Student: The target is GrlR, a type III secretion system negative regulator from an unclassified Bosea.

Target sequence: MSVQAGTYRASFMTPLGAGTGVIVIQEGKARGGDSAMMYVGTYEEDDSSISAILTVTRHSNTPGIQSVFGVDNITAQFRGQVNGSLIELRGSSPQAPGIEMRATLTRLAD

Starting nanobody: QVQLQESGGGLVQPGGSLRLSCAASGTDFRISVMGWYRQAPGKERELVASIDFDGFTNYAESVEGRFTISRDNVKNTLYLQMNSLKPEDTAMYYCRDIWTDSWGQGTQVTVSS

A model of the two together, with the target as the first chain:
């Protein structure tokens, strides 16, 4: 039930929109991004449960790309479950109150 | 309210094939993440396969290469094509909308001589 280290595809949605990204997780650290945002943070696991804290910061001014939280440069907290090769997460941020993200991570590579 | 109805289960011989269907309503299926799960007697429910809103798929190692998950966003239907069935695939199979944590009632698949 432990989280396997590797490169993951992230899929996520809030009421403001949906998106995908890539994130590498290993040894309690998480690093990733998409076409406009960089993700940096940590995670902890307990049995099949996982929790994470990520900072999400803009790295590019790609036209028409907005954060699904509606605000750039945020800290987001995630909690969820590990179900085999799939990690299910819910996330929120004090910088975007009232917005909940739903996310899934699927392992792509080591 | 999300409602999920599975169909297509049954009795089949080893090496045979079945196609499961799951009709979904009460959700915007096009932006859903869907999965098939199974539970054999005396075992915990396990993920078999999942499919993202853009069609990206994920499979348990035990079924990879034999099972294919797919979705029809016009019919709001999730499918699982199960080929080269083994007795170990015998289980109740469940459709799930992962982000809403909604479950169907299940359809039984029995692989036996």
């Amino acid at each position: 039930m432990s989280v396997q280290a590797g490169t993951y595809r992230a899929s996520f949605m809030t009421p403001l929109g949906a998106g995908t990204g890539v994130i590498v997780i290993q040894e309690g650290k998480a690093r990733g991004g998409d076409s406009a945002m960089m993700y940096v943070g940590t995670y902890e696991e307990d049995d099949s449960s996982i929790s994470a804290i990520l900072t999400v910061t803009r790295h590019s001014n790609t036209p028409g790309i907005q954060s699904v939280f509606g605000v750039d440069n945020i800290t987001a907290q995630f909690r969820g479950q590990v179900n085999g090769s799939l990690i299910e997460l819910r996330g929120s941020s004090p910088q975007a109150p009232g917005i909940e993200m739903r996310a899934t991570l699927t392992r792509l590579a080591d | 309210q999300v409602q999920l109805q599975e169909s297509g289960g049954g009795l089949v011989q080893p090496g045979g094939s079945l196609r499961l269907s799951c009709a979904a309503s009460g959700t915007d299926f096009r932006i859903s993440v869907m999965g098939w799960y199974r539970q054999a007697p005396g075992k915990e429910r396990e993920l078999v396969a999942s499919i993202d809103f853009d069609g990206f798929t994920n499979y348990a190692e035990s079924v990879e290469g034999r099972f294919t998950i797919s979705r029809d966003n016009v019919k709001n239907t999730l499918y699982l094509q199960m080929n080269s069935l083994k007795p170990e695939d015998t289980a109740m199979y469940y459709c799930r909308d992962i982000w809403t944590d909604s479950w169907g009632q299940g359809t039984q698949v029995t692989v036996s001589s």

Tutor: All structures and binding outcomes here are computed, with no experiments behind them.

Student: Numbering sequentially along each chain, the first candidate changes the binder's valine 33 to serine, aspartate 52 to glutamine and phenylalanine 53 to tyrosine. Val33 grazes target Thr104, Asp52 salt-bridges target Arg9 and hydrogen-bonds to Ser11, and Phe53 rests on target Ser11 and Thr20. What happens?

Tutor: Predicted binding is far weaker, and no reliable pose emerges. Losing the charge pair with target Arg9 may contribute, but the three substitutions cannot be separated.

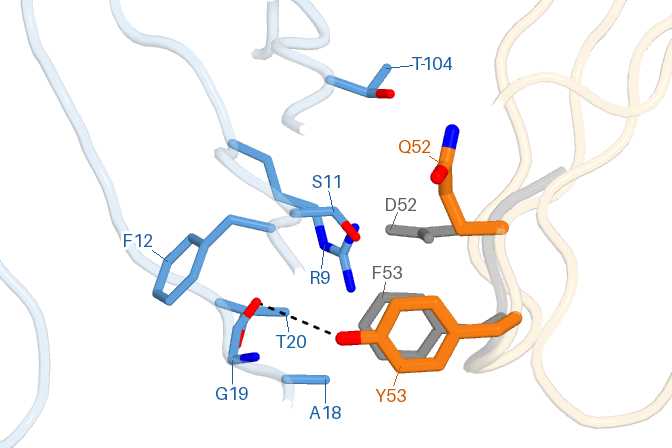
Phenylalanine 53 to tyrosine and aspartate 52 to glutamine appear near target Arg9, Ser11 and Thr20, with old side chains gray, new ones orange and target residues blue. In every panel, a dashed line is a polar contact in that particular model; the text counts only contacts that most of the models share.

Student: What about phenylalanine 56 to tyrosine, in CDR2? Its ring lies against target Arg9, Thr106 and Leu108.

Tutor: Predicted binding is about the same, so the parent stays. Tyr56 touches the same residues, suggesting that the ring does the work and the hydroxyl adds little.

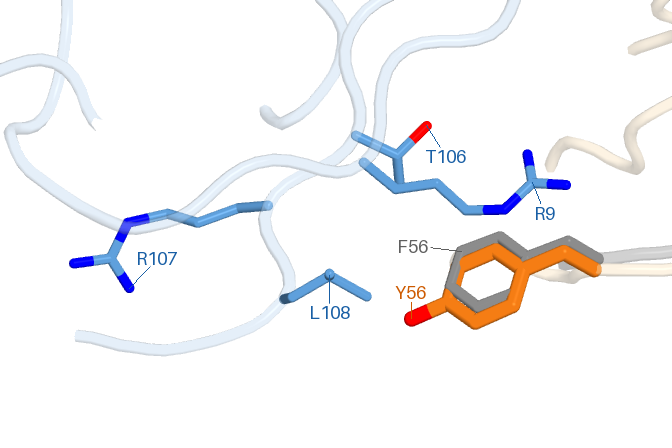
Phenylalanine 56 to tyrosine is shown beside target Arg9, Thr106 and Leu108.

Student: Next come asparagine 58 to valine, arginine 96 to serine and isoleucine 98 to asparagine. Asn58 hydrogen-bonds to target Ser85 and touches Thr106. In CDR3, Arg96 salt-bridges target Glu88, which Ile98 also contacts.

Tutor: This candidate has much weaker predicted binding and cannot be placed confidently. Removing both charge pairing and packing around target Glu88 is a plausible cause.

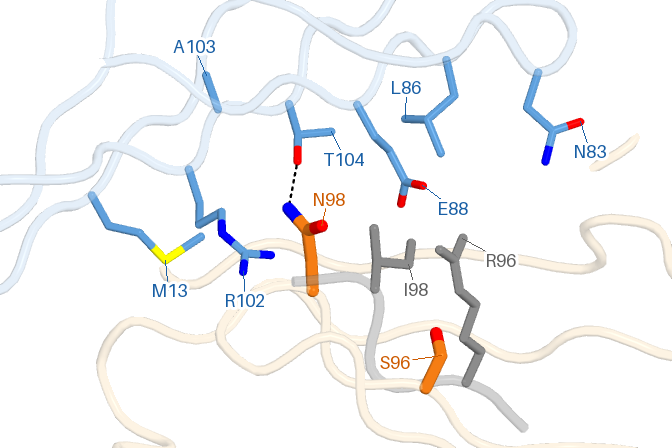
Isoleucine 98 to asparagine and arginine 96 to serine appear near target Leu86, Glu88 and Arg102.

Student: And isoleucine 31 to glutamine with tryptophan 99 to glutamate? Ile31, in CDR1, touches target Met13. Trp99 covers target Ser11, Phe12, Met13, Arg102 and Thr104, with backbone hydrogen bonds to Arg90 and Arg102.

Tutor: Binding is predicted to be far weaker, with no dependable pose. Polar and charged replacements probably suit the greasy surface around target Met13 poorly.

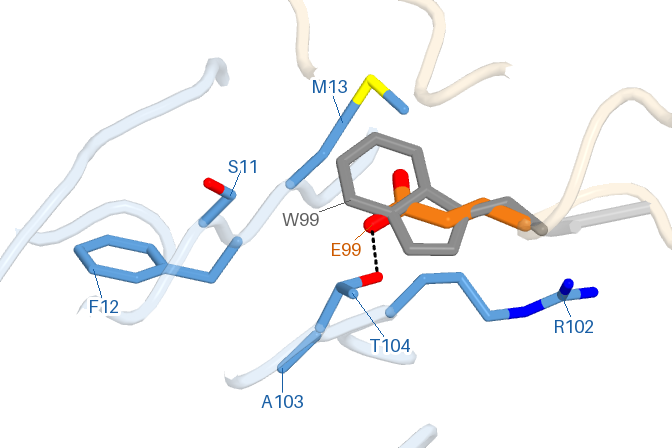
Tryptophan 99 to glutamate is drawn with target Phe12, Met13 and Arg102.

Student: How about serine 50 to isoleucine, aspartate 52 to proline and aspartate 54 to tyrosine? Ser50 brushes target Leu86, and both aspartates pair with target Arg9.

Tutor: Predicted binding weakens greatly, and the pose is uncertain. Target Arg9 loses both acidic partners, and proline may also distort CDR2.

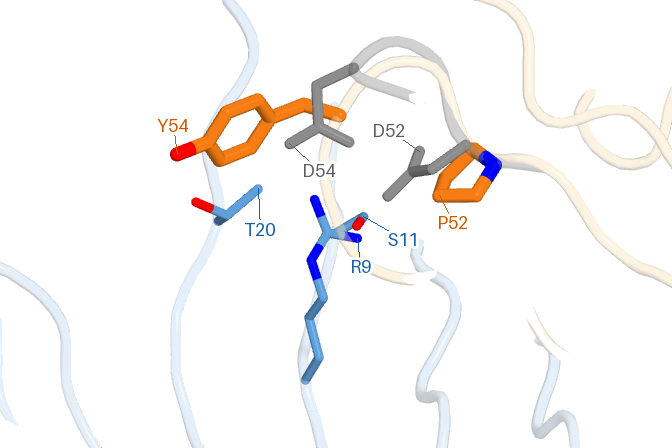
Aspartate 52 to proline and aspartate 54 to tyrosine are overlaid on the parent's pose near target Arg9, Ser11 and Thr20.

Student: Another candidate takes valine 33 to glutamate, aspartate 54 to serine and phenylalanine 56 to aspartate. That involves the light touch on target Thr104, a bridge to Arg9, and the ring over Arg9, Thr106 and Leu108.

Tutor: The prediction is much weaker binding. Glu33 hydrogen-bonds to target Thr104 and Asp56 salt-bridges target Arg9, but Ser54 has no steady partner. The new polar contacts apparently cannot replace the lost packing on target Thr106 and Leu108.

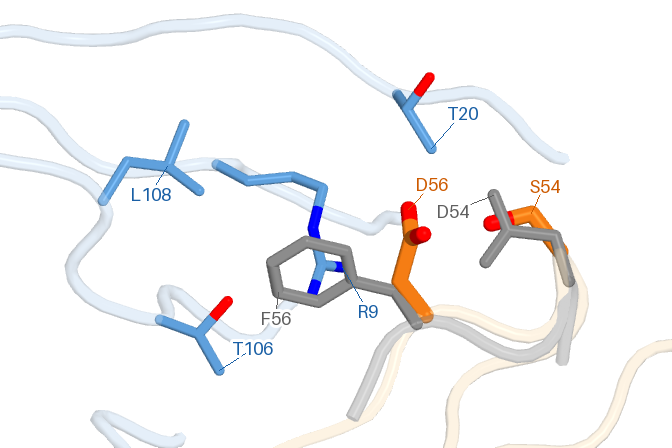
Phenylalanine 56 to aspartate and aspartate 54 to serine appear beside target Arg9, Thr106 and Leu108.

Student: What of serine 50 to arginine with aspartate 54 to threonine, where the parent skims target Leu86 and pairs with Arg9?

Tutor: Predicted binding is far weaker. Arg50 leans on target Leu86 and Thr54 hydrogen-bonds to target Arg9, while binder Asn58 loses its bond to target Ser85. The bulky arginine may unsettle this edge of the interface.

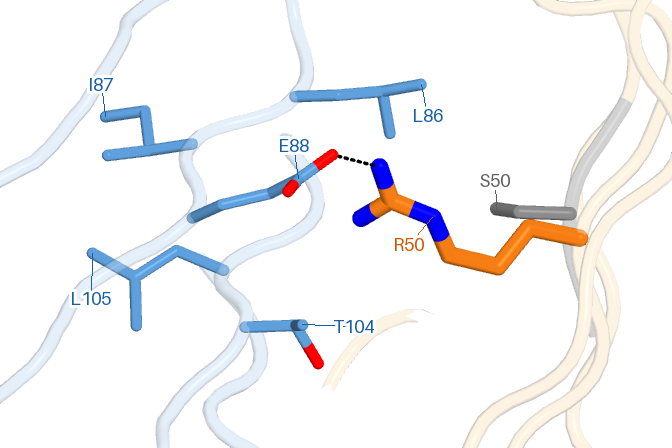
Serine 50 to arginine is shown with target Leu86, Glu88 and Thr104.

Student: Now take valine 33 to serine, arginine 96 to glutamine and tryptophan 99 to arginine. The originals respectively graze target Thr104, bridge to Glu88 and cover the patch around Met13.

Tutor: Much weaker binding is predicted. Ser33 and Arg99 touch target Met13, and Gln96 holds nothing steadily. Binder Asp101 gains a salt bridge to target Arg90, but binder Ile31, Phe56 and Ile98 all lose packing. The nanobody seems to shift without its CDR3 anchors.

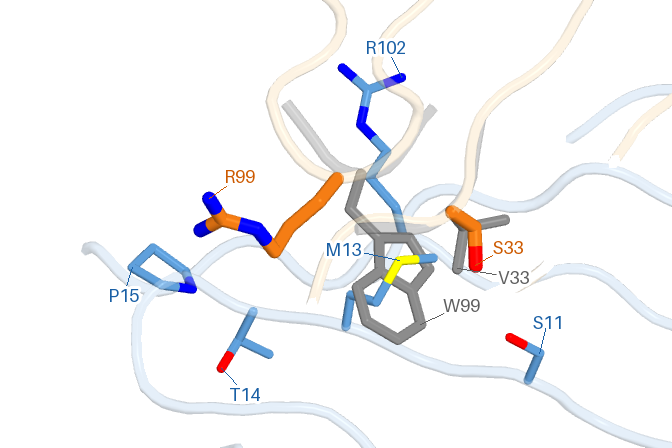
Tryptophan 99 to arginine and valine 33 to serine appear near target Ser11, Met13 and Arg102, with the parent laid onto the new pose.

Student: What about isoleucine 31 to valine with phenylalanine 56 to tryptophan? Ile31 meets target Met13, and Phe56 meets target Arg9, Thr106 and Leu108.

Tutor: Predicted binding hardly changes, and the parent stays. Val31 keeps target Met13, while Trp56 keeps target Arg9 and Leu108 but not Thr106. Position 56 appears to accept various aromatic rings.

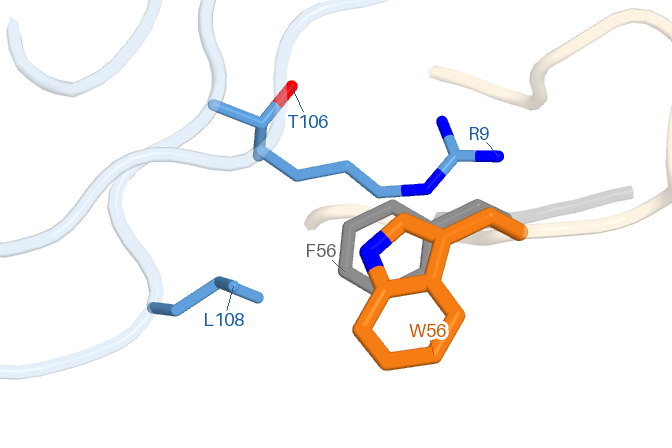
Phenylalanine 56 to tryptophan is drawn against target Arg9, Thr106 and Leu108.

Student: And isoleucine 31 to valine alone, at that contact with target Met13?

Tutor: It is roughly level with the parent in predicted binding and is not adopted. Val31 still reaches the methionine, so isoleucine's extra carbon seems dispensable.

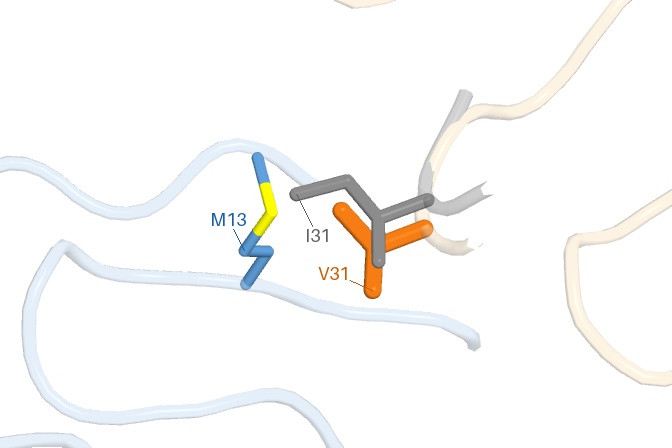
Isoleucine 31 to valine is shown beside target Met13.

Student: Next are aspartate 52 to tyrosine, aspartate 54 to glutamate and threonine 100 to tryptophan. The aspartates hold target Arg9, while Thr100 only just reaches target Arg102.

Tutor: Predicted binding is far weaker, with no trustworthy pose. Glutamate preserves one charge, but tyrosine removes the other, and either new ring could crowd the interface.

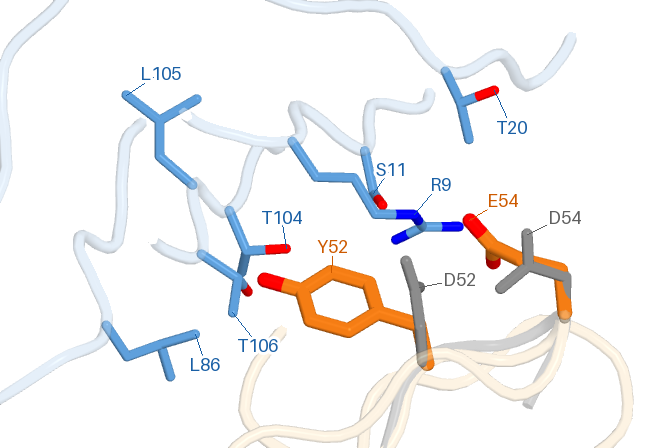
Aspartate 52 to tyrosine and aspartate 54 to glutamate are overlaid on the parent's pose near target Arg9, Ser11 and Thr20.

Student: How do isoleucine 31 to methionine, phenylalanine 53 to leucine and isoleucine 98 to threonine fare? Ile31 contacts target Met13, Phe53 target Ser11 and Thr20, and Ile98 target Glu88.

Tutor: Together they make predicted binding much weaker. No confident placement emerges, so contacts cannot show which of the three packing changes matters.

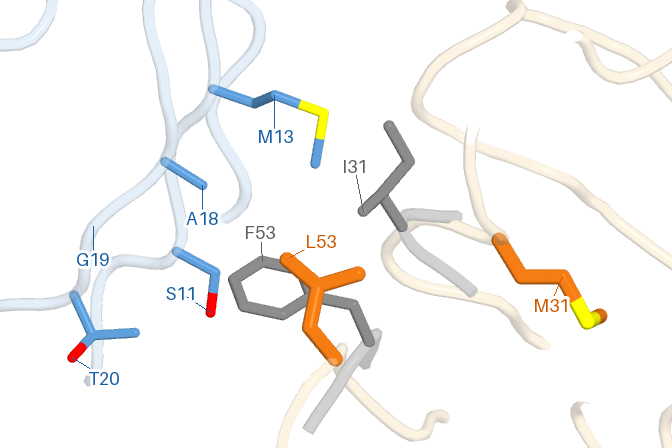
Phenylalanine 53 to leucine and isoleucine 31 to methionine appear with target Ser11, Met13 and Thr20.

Student: What does aspartate 54 to serine do alone, given that aspartate's salt bridge to target Arg9?

Tutor: Predicted binding is essentially unchanged, and the parent stays. Ser54 hydrogen-bonds to the arginine instead. This charge therefore looks optional, which points toward the accompanying substitutions in earlier candidates that alter position 54.

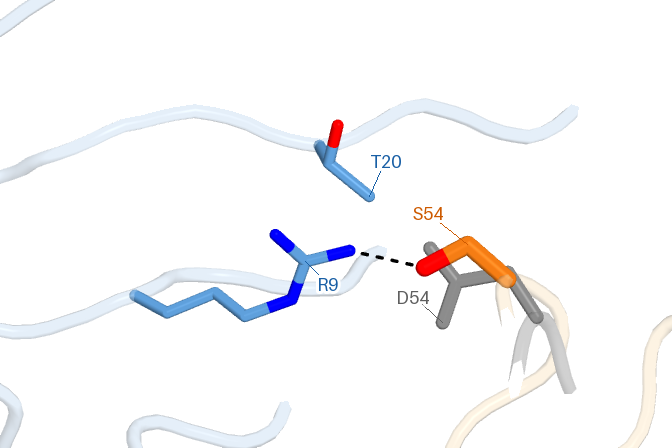
Aspartate 54 to serine is drawn near target Arg9 and Thr20.

Student: And threonine 100 to arginine, in CDR3? Thr100 has only a glancing contact with target Arg102.

Tutor: Predicted binding is stronger, and this candidate becomes the parent. Arg100 merely brushes target Met13 and Arg102, so the contacts do not explain the gain.

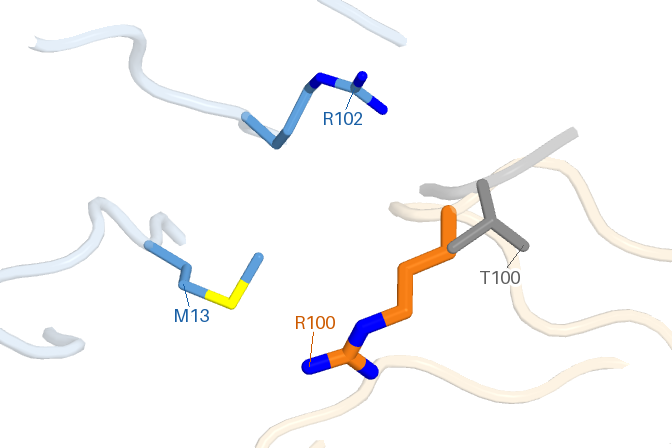
Threonine 100 to arginine is shown beside target Met13 and Arg102.

Student: With Arg100 in place, what about glycine 55 to alanine and tryptophan 99 to phenylalanine? Gly55 has no steady contact. Trp99 now covers target Ser11, Phe12, Met13 and Arg102, with a backbone hydrogen bond to Arg102.

Tutor: The pair gives stronger predicted binding, and both carry forward. Phe99 keeps those contacts and adds target Ala103, while Ala55 has no lasting partner. Binder Arg100 settles on target Met13, and binder Asp52 and Phe53 gain packing on target Ser11, though the aspartate loses its packing on target Arg9. The smaller ring may seat better, or alanine may stiffen CDR2.

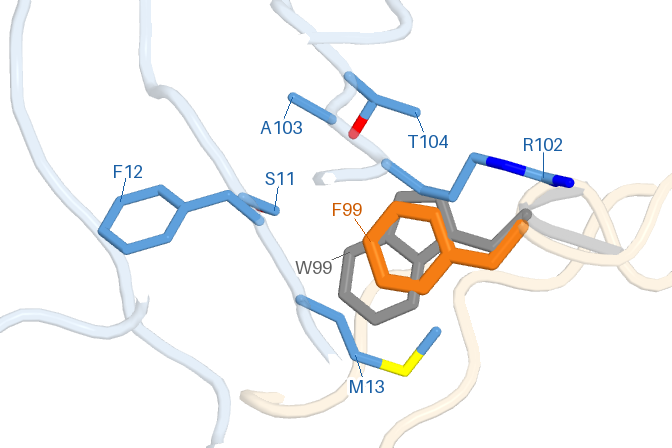
Tryptophan 99 to phenylalanine appears among target Phe12, Met13, Arg102 and Ala103.

Student: What about valine 33 to phenylalanine, phenylalanine 53 to leucine and isoleucine 98 to valine? In this parent, Val33 grazes target Ser11 and Thr104, Phe53 covers target Ser11, Ala18, Gly19 and Thr20, and Ile98 touches target Glu88.

Tutor: Predicted binding is stronger, making this the new parent. Phe33 packs against target Ser11, Leu86 and Thr104. Leu53 retains all but target Gly19, Val98 keeps target Glu88, and binder Asp54 gains a hydrogen bond to target Thr20. The new ring plausibly fills space that valine leaves empty, though no substitution is isolated. Leu53 also occurs in a much weaker candidate, so its company probably matters.

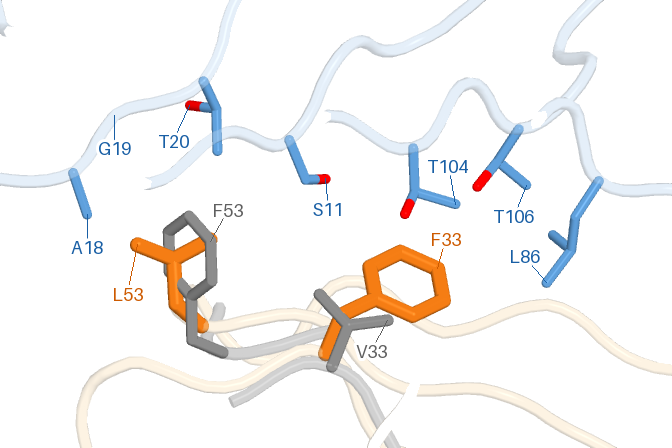
Phenylalanine 53 to leucine and valine 33 to phenylalanine appear near target Ser11, Thr20, Leu86 and Thr104.

Student: Which design is best overall?

Tutor: That one, with far stronger predicted binding than the start and a confidently modelled interface. It carries Phe33, Leu53, Ala55, Val98, Phe99 and Arg100.

Final sequence: QVQLQESGGGLVQPGGSLRLSCAASGTDFRISFMGWYRQAPGKERELVASIDLDAFTNYAESVEGRFTISRDNVKNTLYLQMNSLKPEDTAMYYCRDVFRDSWGQGTQVTVSS

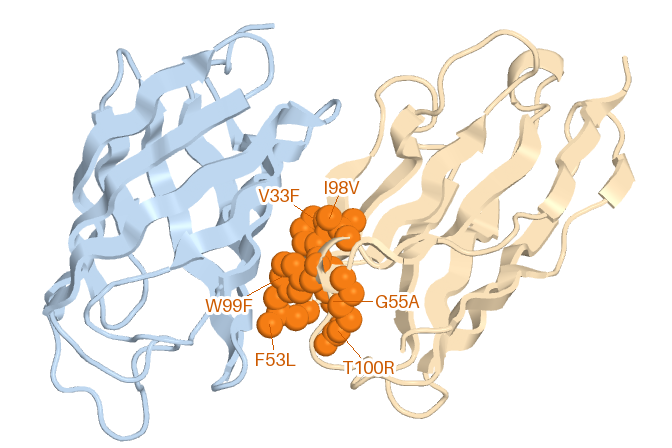
The whole complex shows the target in pale blue and the binder in pale orange, with side chains that differ from the start as orange spheres.

Student: So what does this target want from a binder?

Tutor: The predictions favor hydrophobic packing across its strands, flanked by charge pairs. They favor aromatic rings at binder position 99, against target Phe12, Met13 and Arg102; at 56, over target Arg9 and Leu108; and probably at 33, against target Ser11, Leu86 and Thr104. Aliphatic side chains at binder positions 31, 53 and 98, with framework Leu47 on target Leu86, complete the packing. Arginine is preferred to threonine at 100.

They also favor keeping binder Asp52 opposite target Arg9 and binder Arg96 opposite target Glu88, although neither is changed alone, while position 54 tolerates serine. They disfavor combinations that remove those two charge pairs, put charges in place of the rings at 56 or 99, make position 98 polar, or add bulk at 50.